Our target is aspartate kinase from Alphaproteobacteria, with this sequence: MPHAINLRAVPGVFSVARLSPDATLPAWFDGPGFSAMVRSDDELTLVCLQDRVPTTVEVEPNWRCLRSLGPIPFNATGILQSLIQPISEQGIGVFVLCTFDGEHILVPEKDWDKAAVSLQEAGHVFVS

We start from this antibody Fv, numbered sequentially along each chain: VH: QVQLQESGPGLVKPSETLSLTCTVSGFTSKHFVIHWVRQAPGKGLEWLGVIFSNGTIKYNTPFTSRLTISVDTSKNQFSLKLSSVTAADTAVYYCARVQSGLFLHWGQGTLVTVSS VL: EIVLTQSPDFQSVTPKEKVTITCRASQSVGNELHWYQQKPDQSPKLLIKHASESLSGIPSRFSGSGSGTDFTLTINSLEAEDAATYYCQQDLILPVTFGQGTKLEIK

Structure prediction before any mutation:
């Protein structure tokens, strides 16, 4: 059974920054808009609005973000796949953040229109 | 212990290409961010450029036409080439491992003299 | 590019005295300002990170303060081994820039 997920475009252009695993959170990370921090033994990854990140920081730049709406049950299957598969079939790489209430999916800005069309063709709905 | 060692010729003739190698040892991480910095005798530190762990390279503006930075990740070996050198390029050249903007580990530096 | 201006360029200092070195940035760098020590014929060594954060293995007599555009490195009780050149460095905006240096000598 295909999933029809309500989606929202998240305002702004984002960077995915890499810092060392032992770095303290930099002051520039704190601010408005969607942000995410993932720390592991090997890295500290920070996602935030691109204009916030110093130019000295190693980044993958120029991402747009879409968000799934509503809480997704932790035991639900196929939700993430239904979102990323239409995009992947177009040869578009993504960066995905799964949270308590759903997904934030980063898509290269240059591929945004093609990704959005692919999601709509797969039955997903961009709401406002 | 992370260690960096610069190597290359100590003397280069004007108009030729300065070529240096920085070998990084004592750590197996693939996530090195390596900067190049030079220091003319009796002068301050001048930043030349960076290679990020994802392969992105940025150069200081005065050097963009003459400077090439590269890496051989299989050897943990970083290279710097500066073409068309003059006496003004005489300096001690450092490679440094930079972590979160901090120059934590520096090589010993290698003096390159540009002279006929 | 962000210009860092240190003061003084040179200071001759008596052991045990307090030494203050300033660094002024041409535009705000927040707390992305770091201090390095360079002894003759040696590579620079990180002393203070993020304007004021101390580091393991650095003597407690070294401290830093400031934010934005005005920064200070303080050596509270100078030791003979502290004779060196000191540099501030910013890492907010490429190109990375260093101050021109402050040389300390022992009287």
């Amino acid at each position: 059974m295909p999933h029809a997920i309500n989606l929202r475009a998240v305002p702004g252009v984002f960077s995915v920054a890499r810092l060392s695993p032992d770095a303290t959170l930099p002051a520039w990370f704190d601010g408005p808009g969607f942000s995410a921090m993932v720390r592991s033994d090997d890295e500290l990854t920070l996602v935030c609005l691109q204009d916030r990140v110093p130019t000295t920081v190693e980044v993958e730049p120029n991402w747009r973000c879409l968000r799934s709406l509503g809480p997704i049950p932790f035991n639900a299957t196929g939700i993430l796949q239904s979102l990323i598969q239409p995009i992947s079939e177009q040869g578009i790489g993504v960066f995905v953040l799964c949270t308590f209430d759903g997904e934030h999916i980063l898509v290269p800005e240059k591929d945004w229109d093609k990704a959005a069309v692919s999601l709509q063709e797969a039955g997903h709905v961009f709401v406002s | 212990q992370v260690q960096l060692q610069e190597s290359g010729p100590g003397l280069v003739k004007p108009s030729e290409t300065l070529s240096l190698t920085c070998t990084v040892s004592g750590f197996t991480s693939k996530h090195f961010v390596i900067h190049w910095v030079r220091q003319a005798p009796g002068k301050g530190l001048e930043w030349l450029g960076v290679i990020f762990s994802n392969g992105t390279i940025k150069y200081n503006t005065p050097f963009t036409s003459r400077l090439t930075i590269s890496v051989d990740t299989s050897k943990n070996q970083f290279s710097l080439k500066l073409s068309s050198v003059t006496a003004a390029d005489t300096a001690v050249y450092y490679c440094a491992r930079v972590q979160s903007g901090l120059f934590l580990h520096w090589g010993q530096g290698t003096l390159v003299t540009v002279s006929s | 590019e962000i210009v860092l201006t240190q003061s003084p360029d040179f200071q001759s200092v008596t052991p045990k005295e307090k030494v203050t070195i300033t660094c002024r940035a041409s535009q705000s760098v927040g707390n992305e300002l770091h201090w390095y020590q360079q002894k003759p014929d040696q590579s620079p060594k990180l002393l203070i990170k993020h304007a004021s954060e101390s580091l393991s293995g650095i003597p407690s007599r070294f401290s830093g303060s400031g934010s934005g555009t005005d920064f200070t490195l303080t050596i509270n009780s100078l030791e003979a081994e502290d004779a060196a050149t000191y540099y501030c460095q910013q890492d907010l905006i490429l190109p990375v820039t260093f101050g021109q240096g402050t040389k300390l000598e022992i009287k």

Every structure and every verdict on binding here comes from computation, with no measurement behind it.

## Step 1: L:N31V and L:L94Y

Per the model, making L:N31V and L:L94Y together probably enhances recognition of the target. I use L: for the light chain, H: for the heavy chain, and no prefix for the target.

In CDR-L1, L:N31 has no stable contact, and valine only grazes A27. In CDR-L3, L:L94 rests against loop residues T55 and T56 and hydrogen-bonds to T55 through its own backbone. Tyrosine keeps the packing on T55 and bonds to that residue's backbone, something a leucine side chain cannot do.

The heavy chain's contacts shift too: H:H31 gains E58 and H:N54 gains the V59 backbone, while H:S53 and H:N54 lose their backbone bonds to E58. We cannot credit either substitution alone, and both enter the working design, our best variant so far.

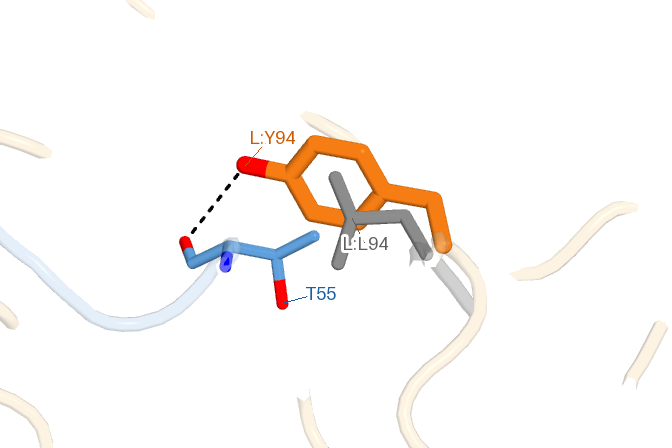
L:L94Y beside T55, with the old binder laid onto the new pose, the old side chain gray, the new one orange and the target blue. Each close-up shows one of several predicted models, with close polar atoms joined by dashes; the text counts only contacts that most of the models share.

## Step 2: L:D91A

The bottom line on L:D91A is far poorer predicted binding. This CDR-L3 aspartate holds T55 through backbone hydrogen bonds, and it both bonds to and packs against T56. With alanine, the model cannot place the antibody reliably, so we have no new contacts to inspect. A carboxylate suits a threonine hydroxyl, and losing it plausibly unsettles the hold on this loop. We keep the aspartate.

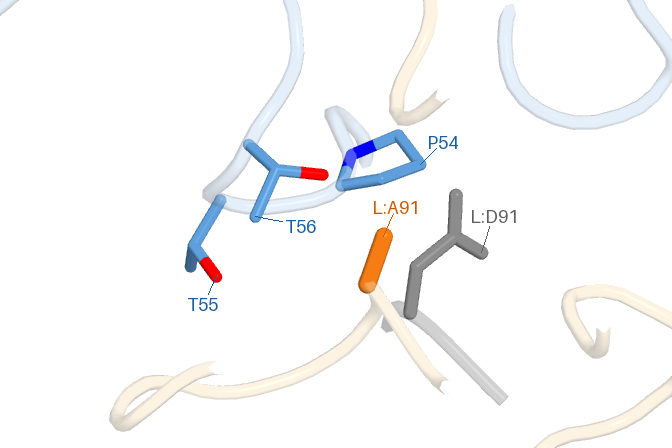
L:D91A with target residues P54, T55 and T56.

## Step 3: L:G30R

Notice that with L:G30R, predicted binding goes up. Glycine at this CDR-L1 position makes no lasting contact, whereas arginine hydrogen-bonds to the backbone of R52, in a target helix. Pairing arginines may sound odd, but a long side chain tipped with donors can reach a backbone carbonyl whatever residue it belongs to. That added contact probably explains the gain, and L:R30 joins the working design.

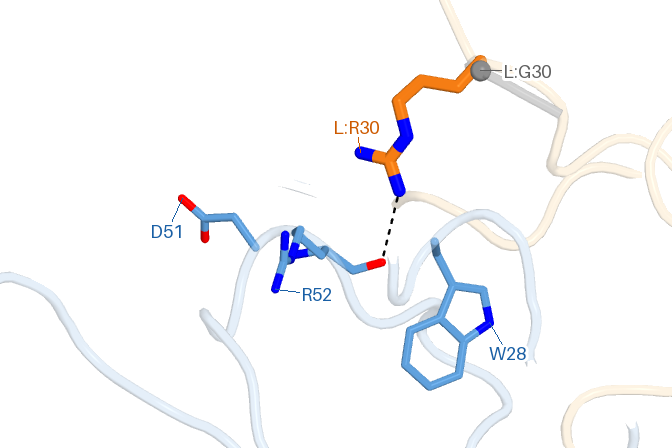
L:G30R with target residues W28, D51 and R52.

## Step 4: H:S100D

The H:S100D variant has higher computed affinity than the working design. Here in CDR-H3, serine and aspartate do the same things: they lie against L19 and hydrogen-bond to S20, including its backbone. Elsewhere, H:H31 gains a bond to R18. A charged acceptor may make stronger bonds, and may suit the positive R18 along the same stretch, but that is inference. We carry H:D100 forward.

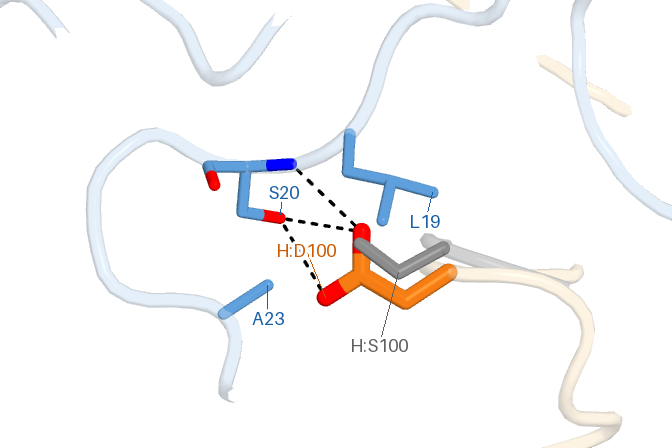
H:S100D with target residues L19, S20 and A23.

## Step 5: L:L92D

Under L:L92D, modelled binding is essentially unaffected. This CDR-L3 leucine only brushes D51, V53, P54 and T55, and aspartate brushes just T55, so there seems little to lose. The bond from H:H31 to R18 also disappears, which cautions us against using it alone to explain the previous step. The working design keeps leucine.

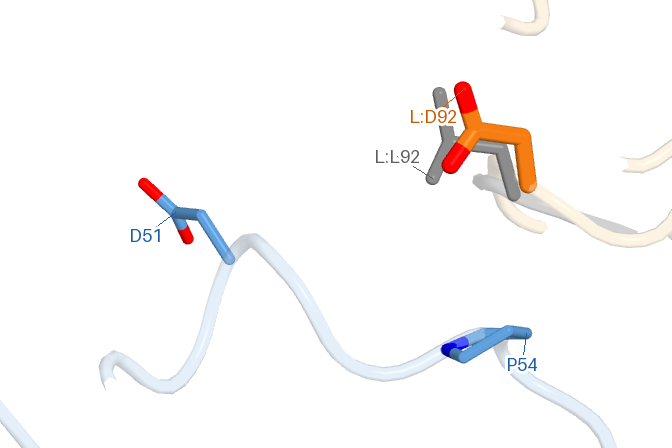
L:L92D with target residues D51 and P54.

## Step 6: H:V33K

According to the model, H:V33K probably impairs recognition severely. Valine in CDR-H1 sits against E58, so you might expect lysine to form a salt bridge. It merely packs there, while H:H31 loses its hold on E58 and L:Y94 loses its bond to the T55 backbone. The long, charged side chain may disturb a snug site. Valine stays.

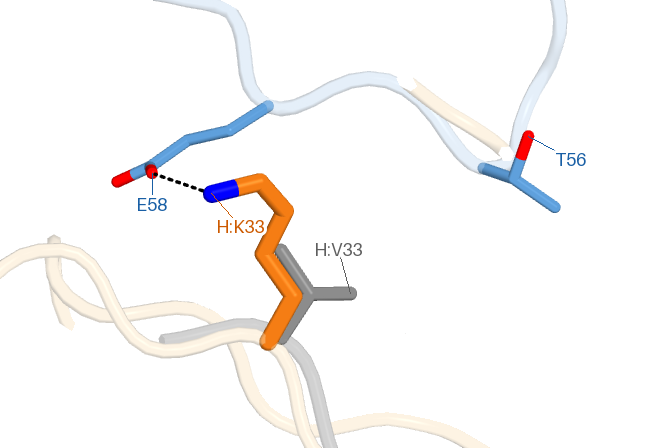
H:V33K with target residues T56 and E58.

## Step 7: H:N54T and H:D100S

For H:N54T with H:D100S, the bottom line is much poorer predicted binding. In CDR-H2, H:N54 hydrogen-bonds to a target strand, at E60 and the backbone of V59. Threonine, shorter and branched, barely reaches either. Serine at H:100 preserves the local contacts but undoes an earlier gain, and the bond from H:H31 to R18 goes. Both substitutions may contribute, and we adopt neither.

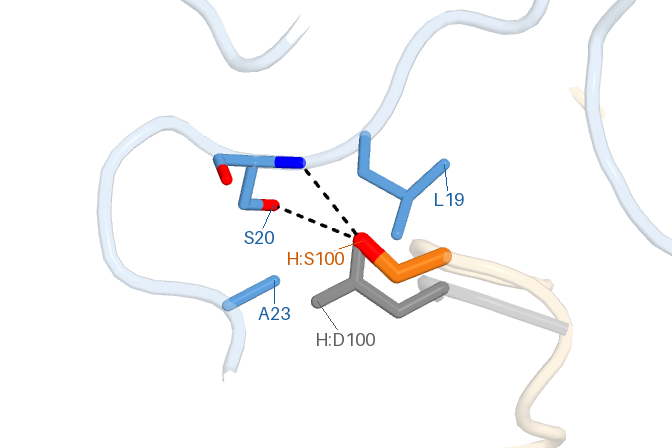
H:D100S with target residues L19, S20 and A23.

## Step 8: H:G101N

Note that with H:G101N, computed binding drops sharply. This CDR-H3 glycine bonds to T56 through its backbone. Asparagine keeps that bond and adds packing against P54, T56 and V57, but L:R30 loses its bond to R52. My reading is that the extra contact reflects crowding where the loops meet. We retain glycine.

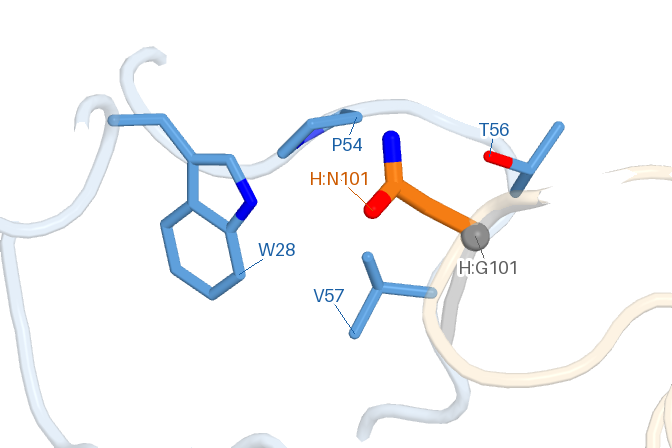
H:G101N with target residues W28, P54, T56 and V57.

## Step 9: H:F52R

Compared with the working design, the H:F52R variant has lower predicted affinity. The CDR-H2 phenylalanine lies against E58. Arginine trades that packing for a hydrogen bond to the T55 backbone, and H:H31 loses its bond to R18. The new polar contact apparently cannot make up for the fit of the ring, so phenylalanine remains.

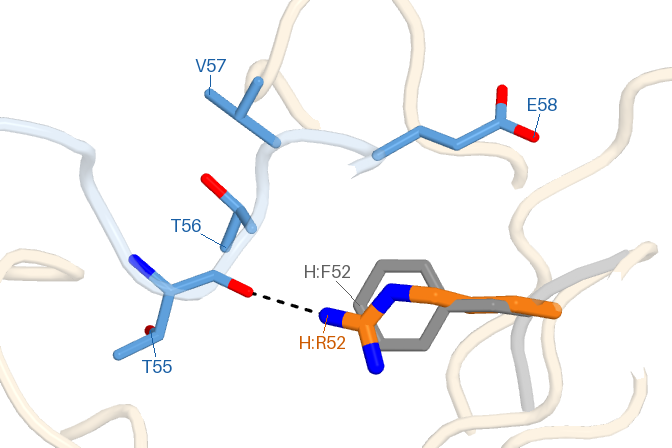
H:F52R with target residues T55 through E58.

## Step 10: H:G101S and L:L92V

Under H:G101S and L:L92V together, binding is expected to be far worse. Serine preserves the backbone bond to T56, and valine, marginal like the leucine it replaces, only skims T55. Elsewhere H:F52 gains packing on V57, but H:H31 lets go of E58 and H:D100 comes off L19. The earlier steps make me suspect the loss of glycine, though this pair alone cannot tell us. Neither goes forward.

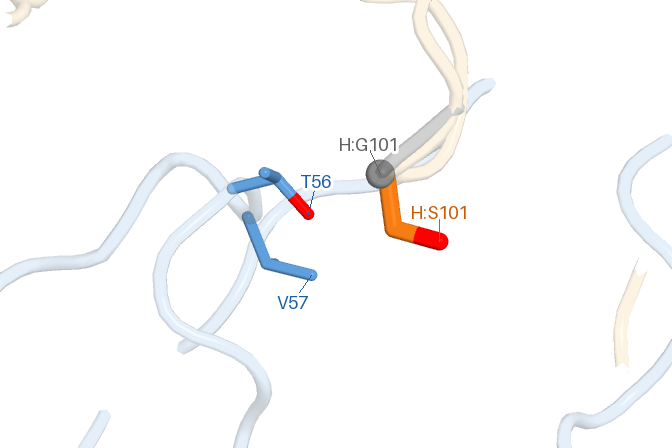
H:G101S with target residues T56 and V57.

## Step 11: H:F52Y

Per the model, H:F52Y probably impairs recognition. Tyrosine keeps the ring against E58 and adds a hydrogen bond to the T55 backbone, yet H:H31 loses its bonds to R18 and E58, along with its packing on E58. As with arginine, reaching T55 comes with losses at H:H31, perhaps because the heavy chain shifts. We stay with phenylalanine.

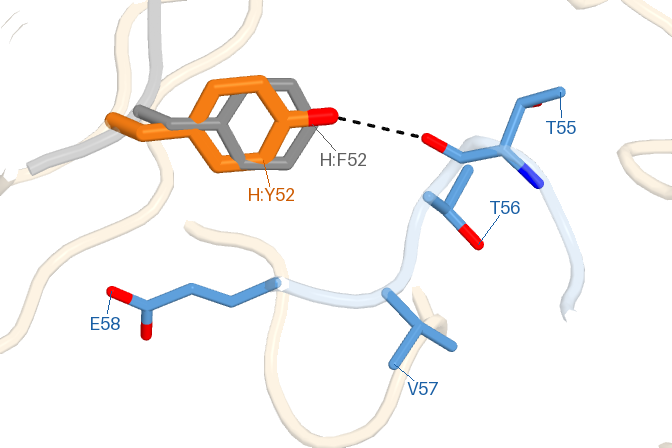
H:F52Y with target residues T55 through E58.

## Step 12: H:G101S

The verdict on H:G101S alone is far poorer modelled binding. The backbone bond to T56 survives, and new packing even appears: H:F52 on V57, H:D100 on A23 and H:F103 on T56. These contacts do not explain the drop. Since serine and asparagine both fare badly, the loop may need glycine's small size or its backbone flexibility. This substitution could by itself account for step 10, and we leave it out.

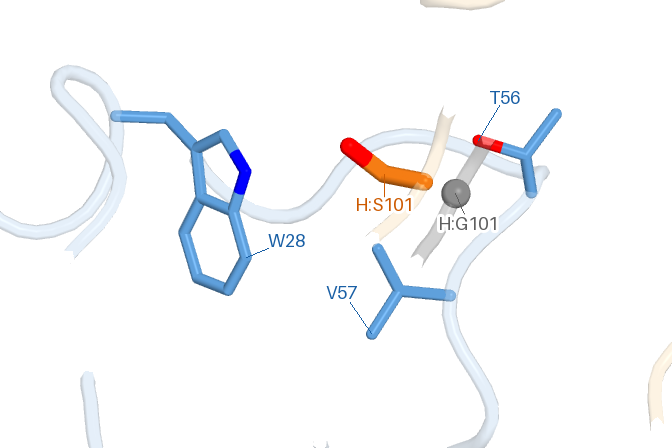
H:G101S with target residues W28, T56 and V57.

## Step 13: H:H31W and H:G101S

Notice that with H:H31W and H:G101S combined, predicted binding falls steeply. The CDR-H1 histidine packs against and hydrogen-bonds to both R18 and E58, while the glycine bonds to T56. The variant yields no trustworthy structure to compare. Tryptophan is bulkier and lacks histidine's acceptor nitrogen, but serine is already so costly that we cannot judge tryptophan separately. The working design is unchanged.

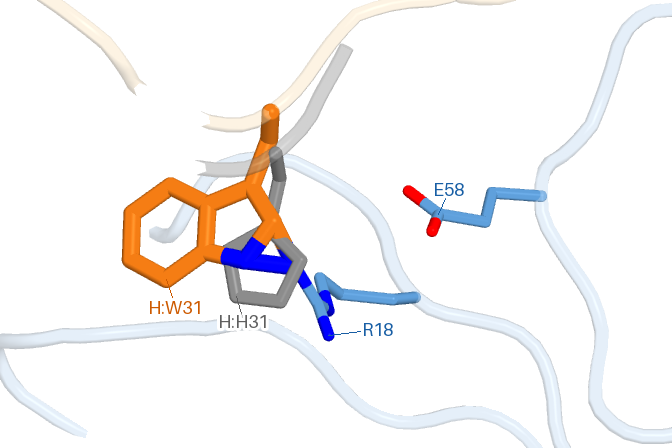
H:H31W with target residues R18 and E58.

## Step 14: L:R30Q

The L:R30Q variant comes out lower in computed affinity than the working design. Arginine lies against R52 and bonds to its backbone, whereas glutamine finds no steady partner. H:H31 also loses its packing on E58. Glutamine can donate hydrogen bonds too, so arginine's reach or charge probably matters, and we keep it.

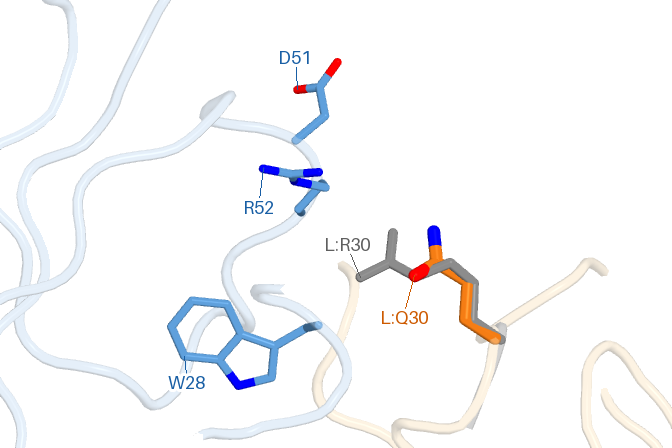
L:R30Q with target residues W28, D51 and R52.

## Step 15: H:F103L

Under H:F103L, predicted binding is worse. This CDR-H3 phenylalanine makes only glancing contact with T56. Leucine loses even that, while H:V98 comes away from T56 and H:H31 loses its bond to R18. The ring may work indirectly, by supporting the shape of its own loop. We keep phenylalanine.

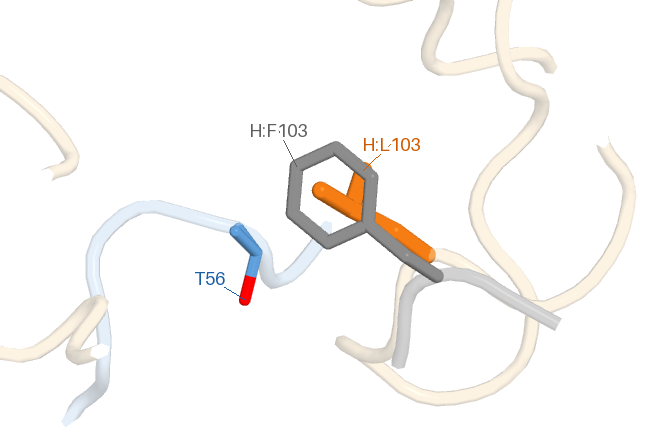
H:F103L with target residue T56.

## The final design and what the target favors

The best design in the series carries L:G30R, L:N31V, L:L94Y and H:S100D. Its interface is modelled with confidence, and it is predicted to bind far better than the start.

Here is its sequence: VH: QVQLQESGPGLVKPSETLSLTCTVSGFTSKHFVIHWVRQAPGKGLEWLGVIFSNGTIKYNTPFTSRLTISVDTSKNQFSLKLSSVTAADTAVYYCARVQDGLFLHWGQGTLVTVSS VL: EIVLTQSPDFQSVTPKEKVTITCRASQSVRVELHWYQQKPDQSPKLLIKHASESLSGIPSRFSGSGSGTDFTLTINSLEAEDAATYYCQQDLIYPVTFGQGTKLEIK

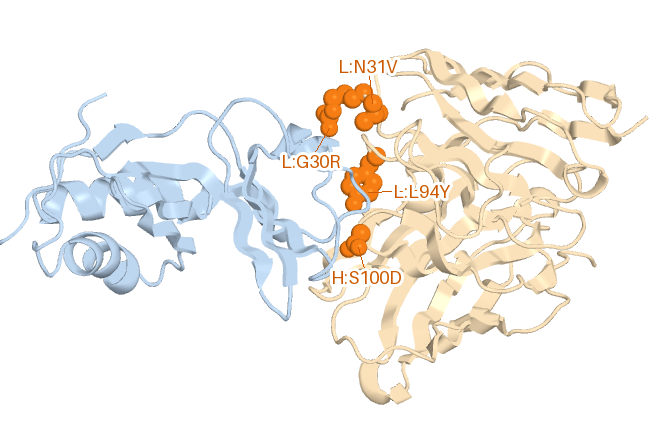
The whole final complex, with the target pale blue, the binder pale orange and the side chains that differ from the start as orange spheres.

So what does this target want? The predictions favor a close fit around its loop from P54 to E58. At T55 and T56, that means aspartate at L:91 and glycine at H:101, with phenylalanine at H:103 in support. Tyrosine at L:94 also holds T55, though its predicted benefit is seen only together with L:V31. Around E58, the favored design has compact valine at H:33, a plain aromatic ring at H:52, and histidine at H:31 bridging to R18.

On either side, the predictions favor hydrogen bonds to the target's backbone: arginine at L:30 for R52, aspartate at H:100 for S20, and probably asparagine at H:54 for V59. L:92 appears more forgiving. They argue against a side chain at H:101, alanine at L:91, lysine at H:33 and a polar tip at H:52. Whenever a substitution adds a contact here, check what the rest of the interface gives up for it.